The target was the iron-only hydrogenase system regulator from Bacillota.

Target sequence: MNRDICIVGILVDERSCQAPEVQEVLTKHGSRILSRNGIPDPGKERGIITLTMQASDEERISLENDLNGIGGVYTKSFCLAKAIE

Starting antibody Fv, numbered sequentially along each chain: VH: EVQLVQSGAEVKKPGASVKVSCKASGYTFTDSWMHWVRQAPGQGLEWIGGILPDGSRTKYRQKFQGRVTMTADTSTSTVYMELSSLRSEDTAVYYCARKSLGDDEDDLYHSLDVWGQGTLVTVSS VL: DVQVTQSPSSLSASVGDRVTITCRSSQSVNEDFGIDALSWYLHKPGKAPQLLIYEASNRASGVPDRFSGSGSGTDFTLTISSLQPEDFATYYCMQQFFYPFTFGQGTKVEIK

Here is the predicted structure of the unmutated complex.
């Protein structure tokens, strides 16, 4: 099981009030999350959560799939280990 | 070579139920949500709902809530959509479609990138 | 629910014509970071729908470069730069940022 260092960006539409459901997903996957940071959207109606994960592809995808079941949430990710050579 | 293969056409009477299957191949079944979309004759496309393949999450369009059940069988890589209390207006072609998430080596799709061939369900007396 | 409205409902065109179809959502579908959860599909009778454009402007694999998407926020456009015989079909946009996912009503492109 290869666990790379990956960055996961999570866009959350504040108009939908989905923060508790997002927090529940992050808690479920917490053993793979090294850090998280929230960044305000310049437009004031959205927030951005940035995660640093140490996770396999399957573990990262599982988190993203859980998040993408929440309306007004959109995710993208990339792995730093694969980007550094 | 990603494929979604659906079960065959069905003819049902009003009040009955139908269960349509969608078998996935050519990708890791548990990596992607599976969605269902239908098209009634002369109408546009209508999203019905979706399921995360481990069965832990489902989302249904409200007009189908209470009549639709989606399930998945990971051992056969198959998703099922069951629609009950059928009415004549449920006559449609039903499609399964996967929502691609991708990975960091490819551009991510957040779209219904692969579709099944469709299953005609006809509801008539 | 987010309403998605296409224009026109139908059009007649000749091979080689430039065709433009517009799509408007009742709410922004994530405009400011180049992540617009709006996709375009081609649908012919008896066939499965085919993904053309994802995230408003990205061409799906295998889709000819005569298809392009543009726009952000609430206003989106699909352009076919030089219509080919195989392009006569019905086109749909879909937003997938909010549940339920919603399609536009479709635009039928017919031979003139």
């Amino acid at each position: 099981m290869n666990r790379d260092i990956c960055i996961v960006g999570i866009l959350v539409d504040e108009r939908s009030c989905q923060a508790p459901e997002v927090q529940e997903v992050l808690t479920k996957h917490g053993s793979r999350i090294l850090s998280r940071n929230g960044i305000p959207d310049p437009g004031k109606e959205r927030g951005i959560i940035t995660l640093t994960m140490q996770a396999s592809d399957e573990e990262r995808i599982s988190l993203e799939n859980d998040l993408n079941g929440i309306g007004g949430v959109y995710t993208k990710s990339f792995c730093l280990a694969k980007a550094i050579e | 070579e990603v494929q979604l293969v659906q079960s065959g056409a069905e003819v049902k009477k009003p009040g009955a139920s139908v269960k349509v299957s969608c078998k996935a191949s050519g990708y890791t079944f548990t990596d992607s949500w599976m969605h269902w979309v239908r098209q009634a004759p002369g109408q546009g496309l209508e999203w019905i709902g979706g399921i995360l393949p481990d069965g832990s999450r489902t989302k249904y369009r409200q007009k189908f809530q209470g009549r639709v059940t989606m399930t998945a069988d990971t051992s056969t890589s198959t998703v099922y959509m069951e629609l009950s209390s059928l009415r004549s207006e449920d006559t449609a072609v039903y499609y399964c479609a996967r929502k691609s998430l991708g990975d960091d080596e490819d551009d991510l799709y957040h779209s219904l990138d692969v579709w099944g061939q469709g299953t005609l369900v006809t509801v008539s007396s | 629910d987010v309403q998605v409205t296409q224009s026109p409902s139908s059009l007649s065109a000749s091979v080689g014509d430039r065709v433009t179809i517009t799509c408007r959502s009742s709410q922004s579908v994530n405009e400011d970071f180049g992540i617009d959860a709006l996709s375009w599909y081609l649908h012919k009778p008896g066939k499965a729908p085919q993904l053309l454009i994802y995230e408003a402007s990205n061409r799906a694999s295998g889709v000819p470069d005569r298809f392009s998407g543009s726009g952000s926020g609430t206003d989106f456009t699909l352009t076919i730069s030089s219509l080919q015989p195989e392009d006569f079909a019905t086109y749909y946009c879909m937003q997938q940022f909010f549940y339920p996912f919603t399609f536009g009503q479709g635009t039928k492109v017919e031979i003139k």

Nothing was measured experimentally; all structures and binding effects are computational predictions.

## Mutant 1

Taken together, light-chain Asn30Thr and Glu31Asn appeared to strongly disfavor predicted binding relative to the starting design. Both original residues had only grazed target Arg46, with light-chain Asn30 also near target Leu11 and Tyr74. The mutant could not be placed reliably on the target, a result that such faint contacts did not explain.

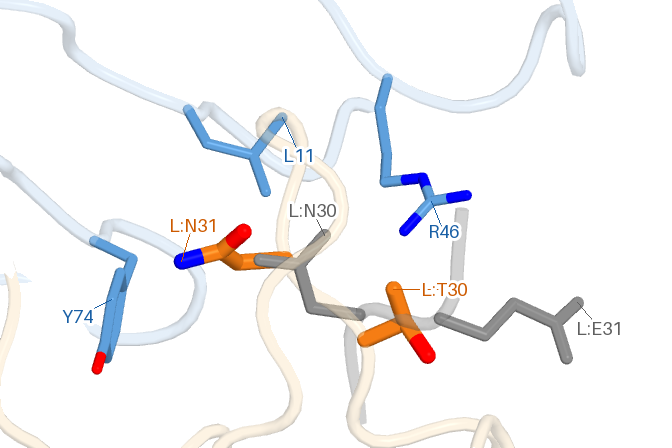
Light-chain Asn30Thr and Glu31Asn overlaid on the earlier pose, with old side chains gray, new ones orange and target Leu11, Arg46 and Tyr74 blue. Only one of the repeated predictions is pictured each time, with dashes for its possible hydrogen bonds; the description keeps to bonds found in a majority of the models.

## Mutant 2

Heavy-chain Leu52Lys with His110Met, assessed against the target, gave a large loss in predicted affinity. The leucine had rested against target Asn65, while the histidine had contacted target Tyr74 and hydrogen-bonded to the Thr75 backbone. No dependable binding mode emerged. Lysine may have been costly to bury, and methionine could not have reproduced the histidine's hydrogen bond.

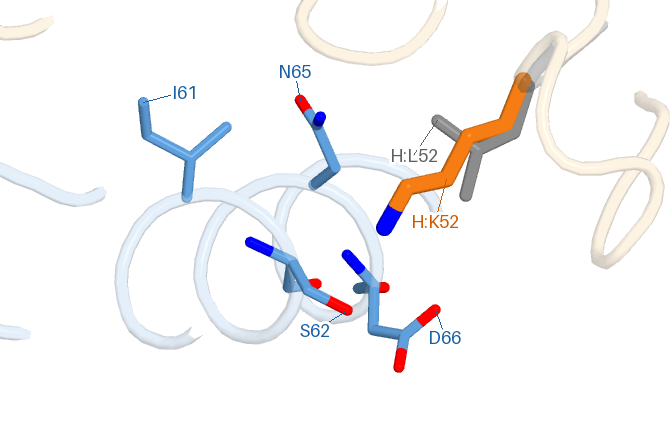
Heavy-chain Leu52Lys overlaid on the earlier pose, near target Ile61, Ser62, Asn65 and Asp66.

## Mutant 3

Heavy-chain Lys59Leu and Asp104Ala greatly weakened predicted binding. The lysine had donated a hydrogen bond to the backbone of target Gly69, and the aspartate had touched target Phe78. The mutant's position was uncertain, but leucine's lack of a side-chain donor offered one possible cause.

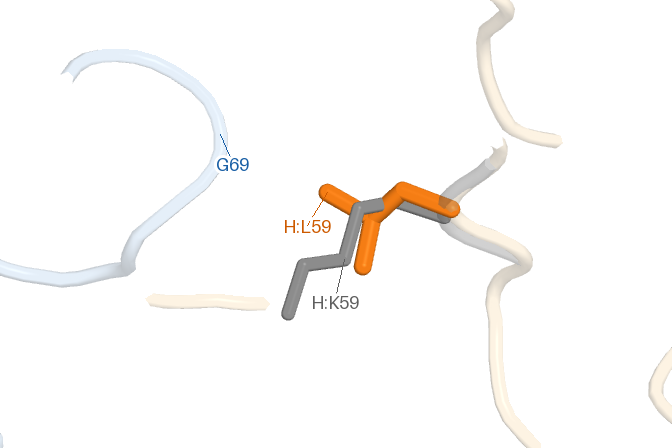
Heavy-chain Lys59Leu overlaid on the earlier pose, beside target Gly69.

## Mutant 4

The light-chain Asn30Thr and Phe98Leu mutant was dropped, as it was predicted to bind far worse. The phenylalanine had lain against target Asp13 and Gly72, whereas the asparagine was peripheral. No reliable complex was obtained. A flat ring may cover glycine better than a branched leucine, although light-chain Asn30Thr, shared with mutant 1, could also have been responsible.

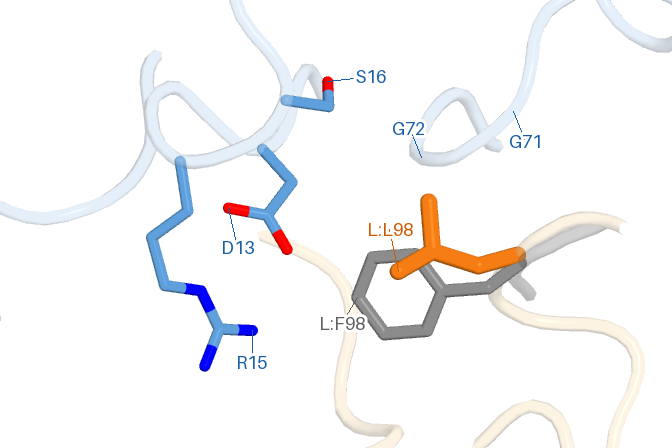
Light-chain Phe98Leu overlaid on the earlier pose, near target Asp13, Arg15 and Gly72.

## Mutant 5

In the starting design, light-chain Ile35Phe and Ala37Met boosted predicted binding. Both positions contacted target Tyr74 before and after replacement, so the larger side chains may have enclosed its ring more fully. The gain came despite the loss of contacts between light-chain position 35 and target Lys76, light-chain Asp32 and target Arg46, and heavy-chain Leu101 and target Ile61. Both replacements were carried forward in the best design so far.

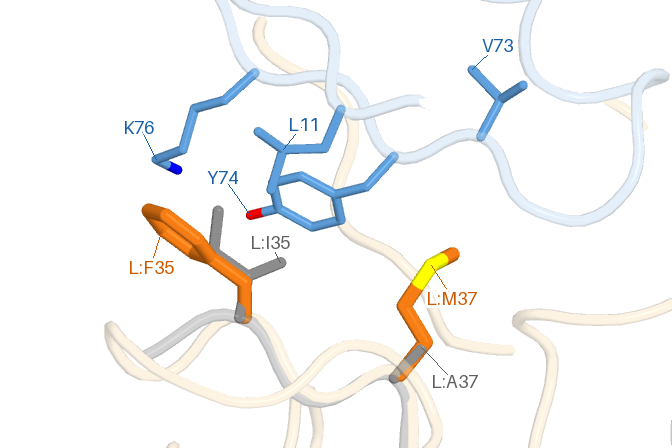
Light-chain Ile35Phe and Ala37Met with target Leu11, Val73, Tyr74 and Lys76.

## Mutant 6

The mutant carrying heavy-chain Gly55Asp, Lys99Arg, Leu101Ser and Tyr109Lys, modelled in complex with the target, was seemingly a stronger binder than mutant 5. The arginine retained the lysine's contact with target Asn68 and added a hydrogen bond to its backbone, plausibly through its longer reach and extra donors. The other three positions made no persistent contact before or after.

Elsewhere, light-chain Phe35 reached target Lys76, while heavy-chain Arg57 lost a salt bridge to target Glu21 and packing with Asp66, and approached the like-charged target Lys28. No single replacement could be credited, and all four were retained.

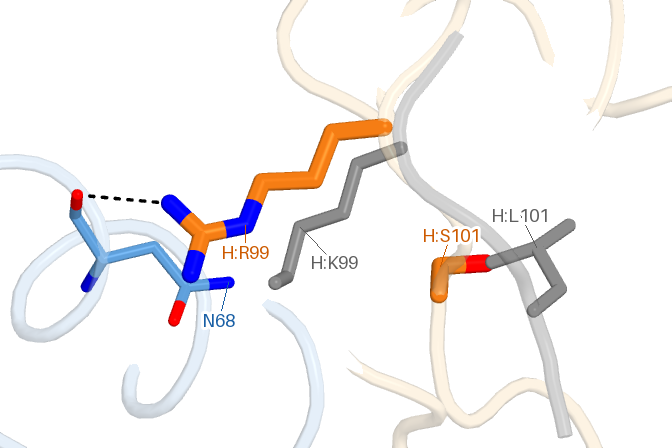
Heavy-chain Lys99Arg and Leu101Ser with target Asn68.

## Mutant 7

Taken as a pair on this new background, heavy-chain Leu52Lys and His110Met again appeared to strongly disfavor predicted binding. The leucine had still contacted target Asn65, and the histidine target Tyr74 and the Thr75 backbone. The mutant had no trustworthy placement, suggesting that the intervening gains could not compensate for changing these residues.

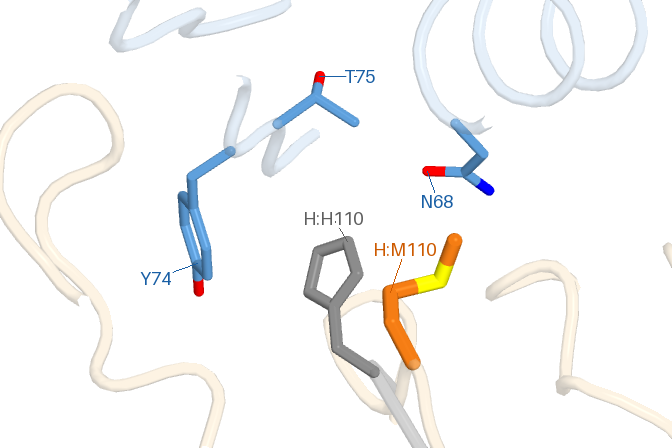
Heavy-chain His110Met overlaid on the earlier pose, near target Asn68, Tyr74 and Thr75.

## Mutant 8

Light-chain Asp32Arg with Phe97Leu gave a large loss in computed affinity. In the best design so far, the aspartate formed salt bridges with target Lys44 and Arg46; arginine lost both and set a positive side chain against that lysine. Leucine preserved the backbone hydrogen bond and packing with target Gly72, but not the ring's contacts with target Asp13 and Val73. Both the charge reversal and the reduced coverage probably mattered.

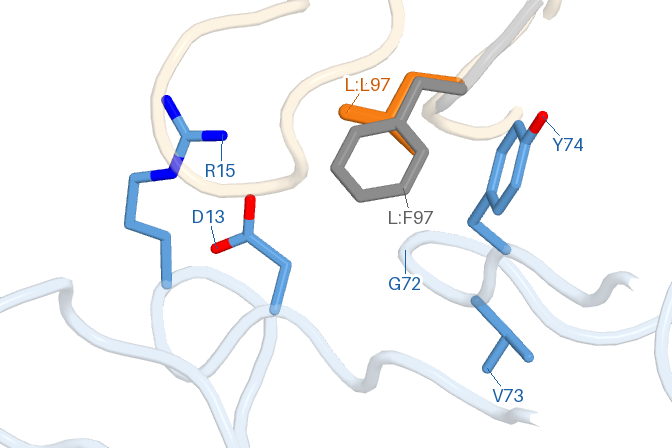
Light-chain Phe97Leu with target Asp13, Gly72 and Val73.

## Mutant 9

Heavy-chain Thr30Phe and light-chain Phe97Ile sharply weakened predicted binding. The threonine had merely brushed target Asn65, while the original phenylalanine had covered target Asp13, Gly72 and Val73. The new contacts could not be assigned with confidence. Isoleucine, which branches close to the backbone, may have fitted the ring's site poorly, or the added heavy-chain bulk may have interfered.

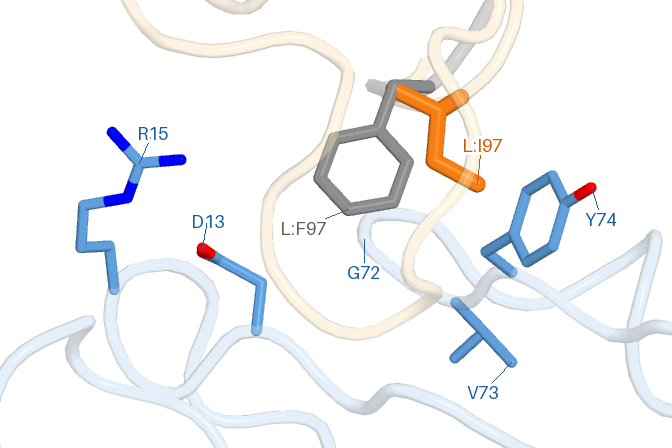
Light-chain Phe97Ile overlaid on the earlier pose, near target Asp13, Gly72 and Val73.

## Mutant 10

The light-chain Glu55Trp and Phe98Ser mutant was discarded, with far poorer predicted binding. The glutamate had touched and hydrogen-bonded to target Tyr74, and the phenylalanine had covered target Asp13 and Gly72. The complex was poorly defined. Tryptophan removed a hydrogen-bond acceptor and may have crowded the tyrosine, while serine offered little surface in place of a ring.

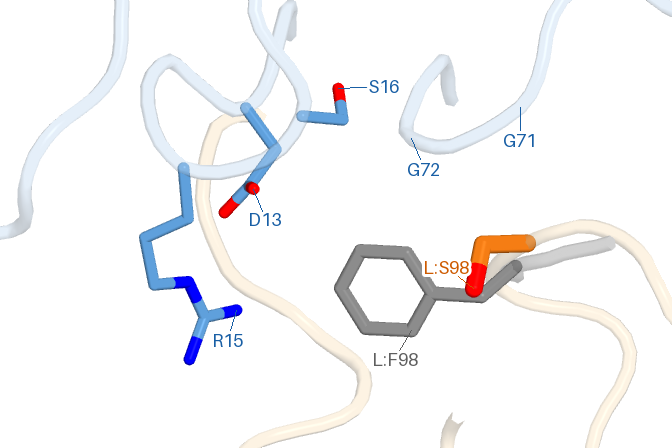
Light-chain Phe98Ser overlaid on the earlier pose, near target Asp13, Ser16 and Gly72.

## Mutant 11

In this binder, heavy-chain Asp104Glu and light-chain Tyr99Phe did not appreciably alter predicted binding. Phenylalanine lost the tyrosine's hydrogen bond to the target Asn68 backbone but stayed against target Gly69, Ile70 and Gly71, suggesting that the ring mattered more than its hydroxyl. The aspartate's marginal contacts with target Asp57 and Arg60 disappeared, as did that of light-chain Phe35 with target Lys76. Mutant 6 remained the best design so far.

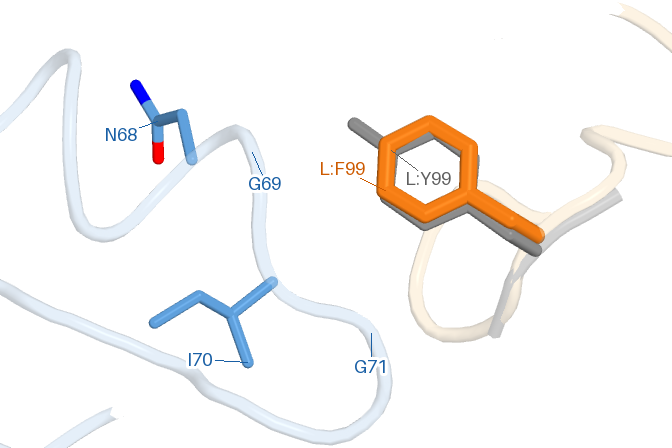
Light-chain Tyr99Phe with target Asn68, Gly69, Ile70 and Gly71.

## Mutant 12

Taken together, heavy-chain Asp107Asn and light-chain Phe97Tyr appeared to disfavor predicted binding. Neutralizing the aspartate removed a like-charge pairing with target Glu64, but also a salt bridge to target Lys76. Tyrosine kept the interactions with target Gly72 and gained a hydrogen bond to target Asp13, yet lost contact with target Val73. Heavy-chain Trp33 also separated from target Asn68. The new hydrogen bond apparently did not offset these losses.

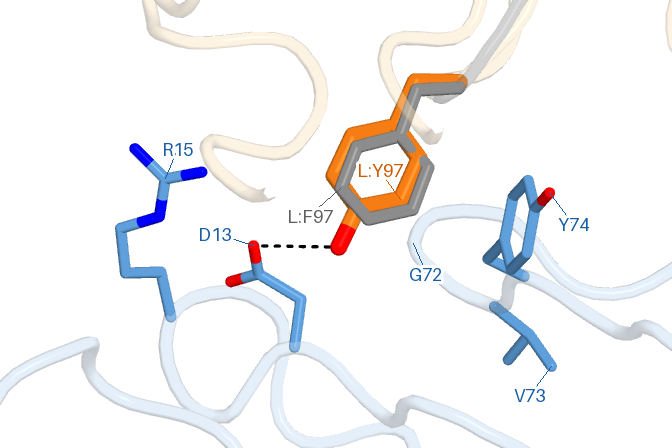
Light-chain Phe97Tyr with target Asp13, Gly72 and Val73.

## Mutant 13

Heavy-chain Arg99Lys with light-chain Asn30Ser, Phe35Ile and Phe98Met, evaluated against the target, showed a large loss in predicted affinity. The replaced residues had collectively engaged target Asn68, Tyr74, Lys76, Asp13 and Gly72. The antibody now adopted a different pose, in which the lysine skimmed target Cys17 and Pro20, the methionine skimmed target Pro20, Gln23 and Thr27, and the other two made no lasting contact. Removing several supports at once probably destabilized the original arrangement.

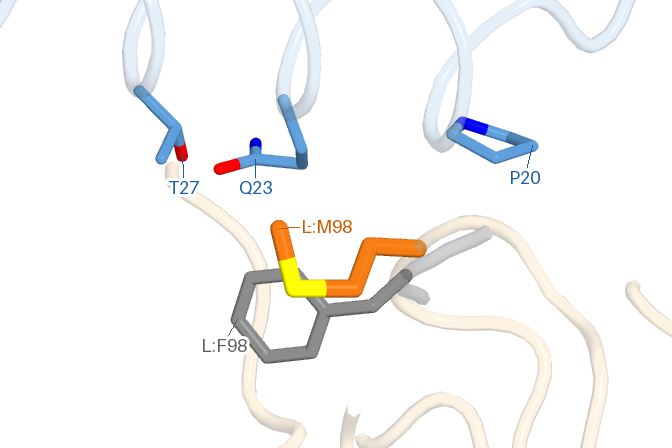
Light-chain Phe98Met near target Pro20, Gln23 and Thr27, with the earlier binder overlaid on the mutant's pose.

## Mutant 14

The heavy-chain Ser100Gly and Asp103Arg mutant, modelled with the target, was seemingly a stronger binder than mutant 6. Arginine maintained the aspartate's contact with target Ile61 and added a salt bridge to target Glu58, while heavy-chain Lys109 gained one to target Glu64. Positive charge plausibly suited this acidic helix.

Neither serine nor glycine steadily contacted the target, although glycine may have let the loop adjust. Heavy-chain Trp33 lost its contact with target Asn68, and heavy-chain Arg99 its hydrogen bond to that residue's backbone. Both replacements joined the best design so far.

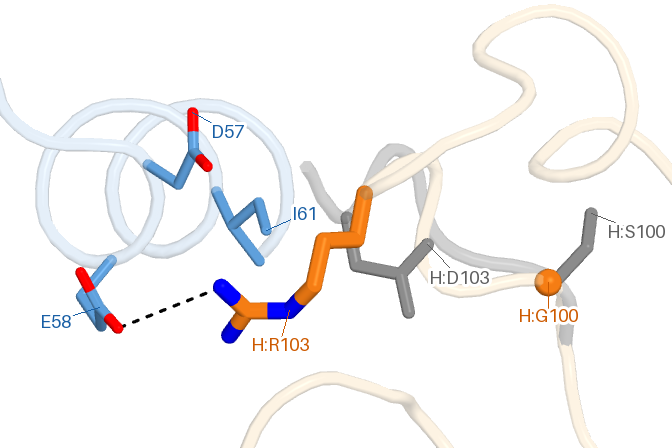
Heavy-chain Ser100Gly and Asp103Arg with target Asp57, Glu58 and Ile61.

## Mutant 15

Heavy-chain Arg99Leu and Asp107Gln, with light-chain Ser28Ile and Glu31Pro, greatly weakened predicted binding relative to mutant 14. Leucine lost the arginine's hydrogen bond and packing with target Asn68, and glutamine lost the salt bridge to target Lys76. The antibody shifted, and heavy-chain Trp33 no longer rested against target Asn65. The light-chain positions kept their backbone hydrogen bond to target Arg15 and faint contact with target Lys44, making the heavy-chain replacements the likelier cause.

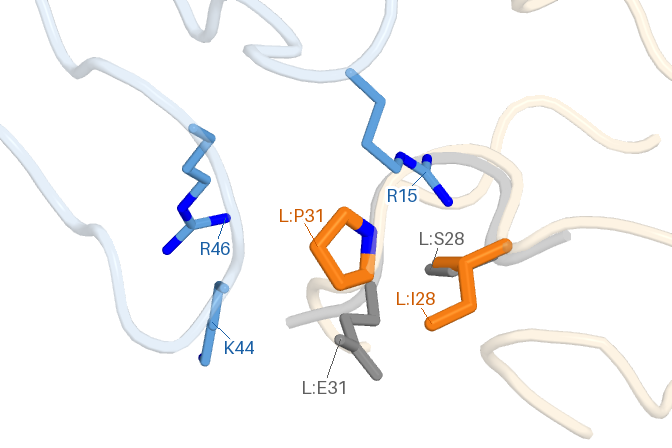
Light-chain Ser28Ile and Glu31Pro with target Arg15, Lys44 and Arg46.

## Mutant 16

The heavy-chain Asp106Leu and light-chain Met37Phe mutant was set aside, being predicted to bind far worse. Leucine exchanged a glancing contact with target Ser77 for packing against target Lys76, whose salt bridge to heavy-chain Asp107 was lost. Phenylalanine still met target Tyr74, but light-chain Asn30 and Glu55 no longer packed there. Each new side chain may have displaced useful neighbors, with the rigid ring less accommodating than methionine.

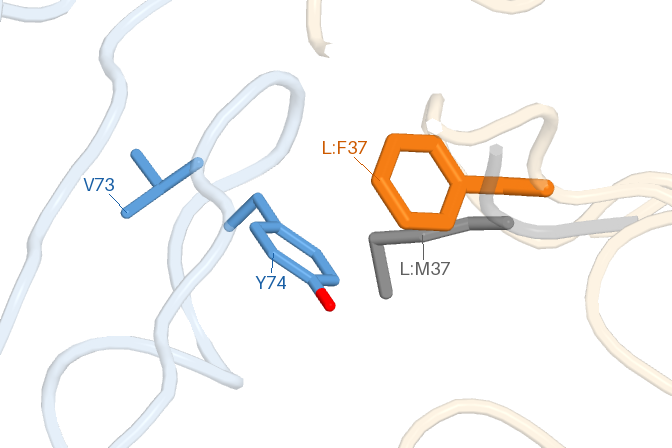
Light-chain Met37Phe with target Val73 and Tyr74.

## Mutant 17

In this binder, heavy-chain Arg103Glu and Lys109Pro, with light-chain Phe35Val and Gln96Thr, reduced predicted binding. Glutamate still touched target Ile61 but traded the salt bridge to target Glu58 for a like charge near target Asp57. Proline lost the packing and salt bridge with target Glu64. Valine reached target Tyr74 but not Lys76, and light-chain position 96 made no steady contact in either form.

Heavy-chain Arg99 regained its hydrogen bond to the target Asn68 backbone, while heavy-chain Asp107 lost target Lys76 and light-chain Asn30 lost target Tyr74. The result was consistent with a preference for positive charge opposite the acidic helix, without isolating it.

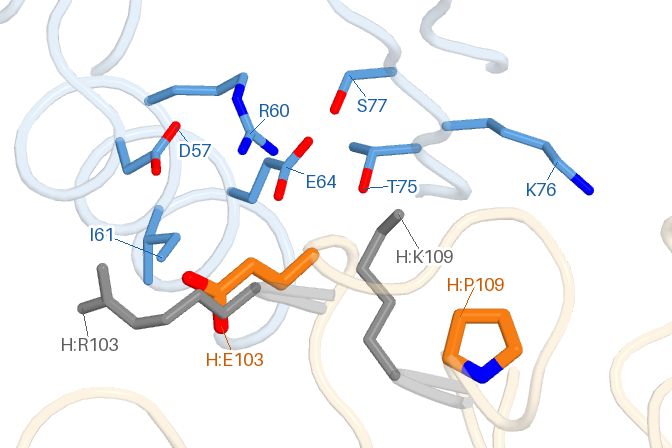
Heavy-chain Arg103Glu and Lys109Pro with target Asp57, Ile61, Glu64 and Lys76.

## Mutant 18

The mutant combining heavy-chain Trp33Gln and Leu52Ser with light-chain Glu55Tyr and Phe98Arg was, as modelled, a much weaker binder. The tryptophan and leucine had both pressed against target Asn65, the tryptophan also hydrogen-bonding to its backbone and covering target Gly69. The glutamate had held target Tyr74, and the phenylalanine target Asp13 and Gly72. No credible placement was found, possibly because both chains lost established contacts together.

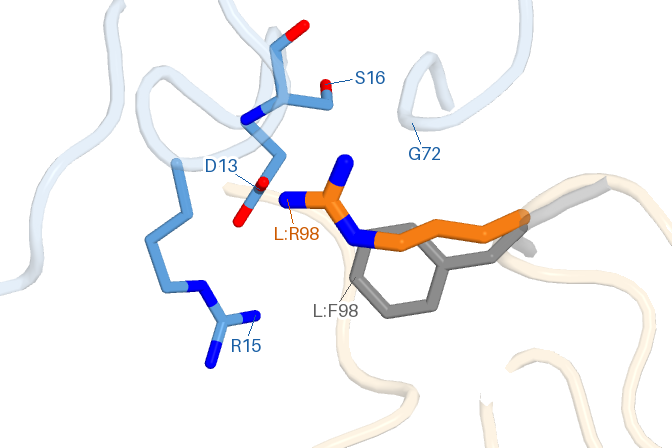
Light-chain Phe98Arg overlaid on the earlier pose, near target Asp13, Arg15, Ser16 and Gly72.

## Final design

Mutant 14 was the best overall, with a confidently modelled interface and far better predicted binding than the start. It carried light-chain Ile35Phe and Ala37Met, and heavy-chain Gly55Asp, Lys99Arg, Ser100Gly, Leu101Ser, Asp103Arg and Tyr109Lys.

Final sequence: VH: EVQLVQSGAEVKKPGASVKVSCKASGYTFTDSWMHWVRQAPGQGLEWIGGILPDDSRTKYRQKFQGRVTMTADTSTSTVYMELSSLRSEDTAVYYCARRGSGRDEDDLKHSLDVWGQGTLVTVSS VL: DVQVTQSPSSLSASVGDRVTITCRSSQSVNEDFGFDMLSWYLHKPGKAPQLLIYEASNRASGVPDRFSGSGSGTDFTLTISSLQPEDFATYYCMQQFFYPFTFGQGTKVEIK

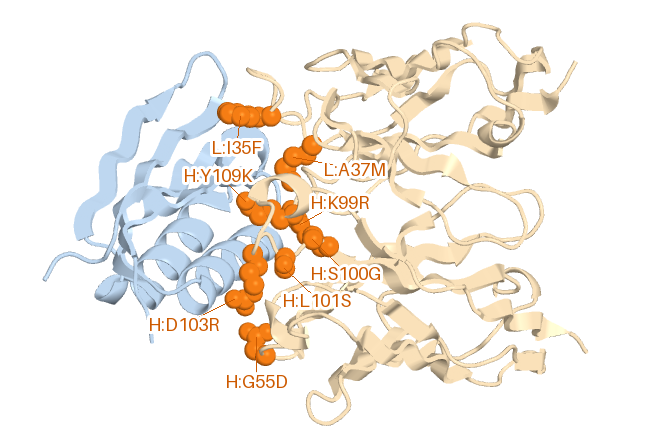
The final complex, with the target pale blue, the binder pale orange and side chains that differ from the start as orange spheres.

## What the predictions favored

Because every mutant combined replacements, preferences at individual positions remained inferences. The predictions favored enclosing target Tyr74 with aromatic light-chain Phe35, flexible light-chain Met37 and polar light-chain Asn30 and Glu55, alongside heavy-chain His110. They also favored rings along target residues 69 to 73: phenylalanine at light-chain positions 97 and 98, and tyrosine or phenylalanine at 99. Heavy-chain Trp33 and Leu52 supplied nonpolar packing at target Asn65, while heavy-chain Arg99 and Lys59 supplied long hydrogen-bond donors for target Asn68 and Gly69.

The favored charges complemented each local patch. Positive heavy-chain Arg103 and Lys109 faced target Glu58 and Glu64, whereas negative light-chain Asp32 faced target Lys44 and Arg46, and heavy-chain Asp107 faced target Lys76. The predictions argued against reversing or neutralizing these charges, removing the rings at light-chain positions 97 and 98, placing bulky aromatics at light-chain positions 37 or 55, and combining heavy-chain Leu52Lys with His110Met.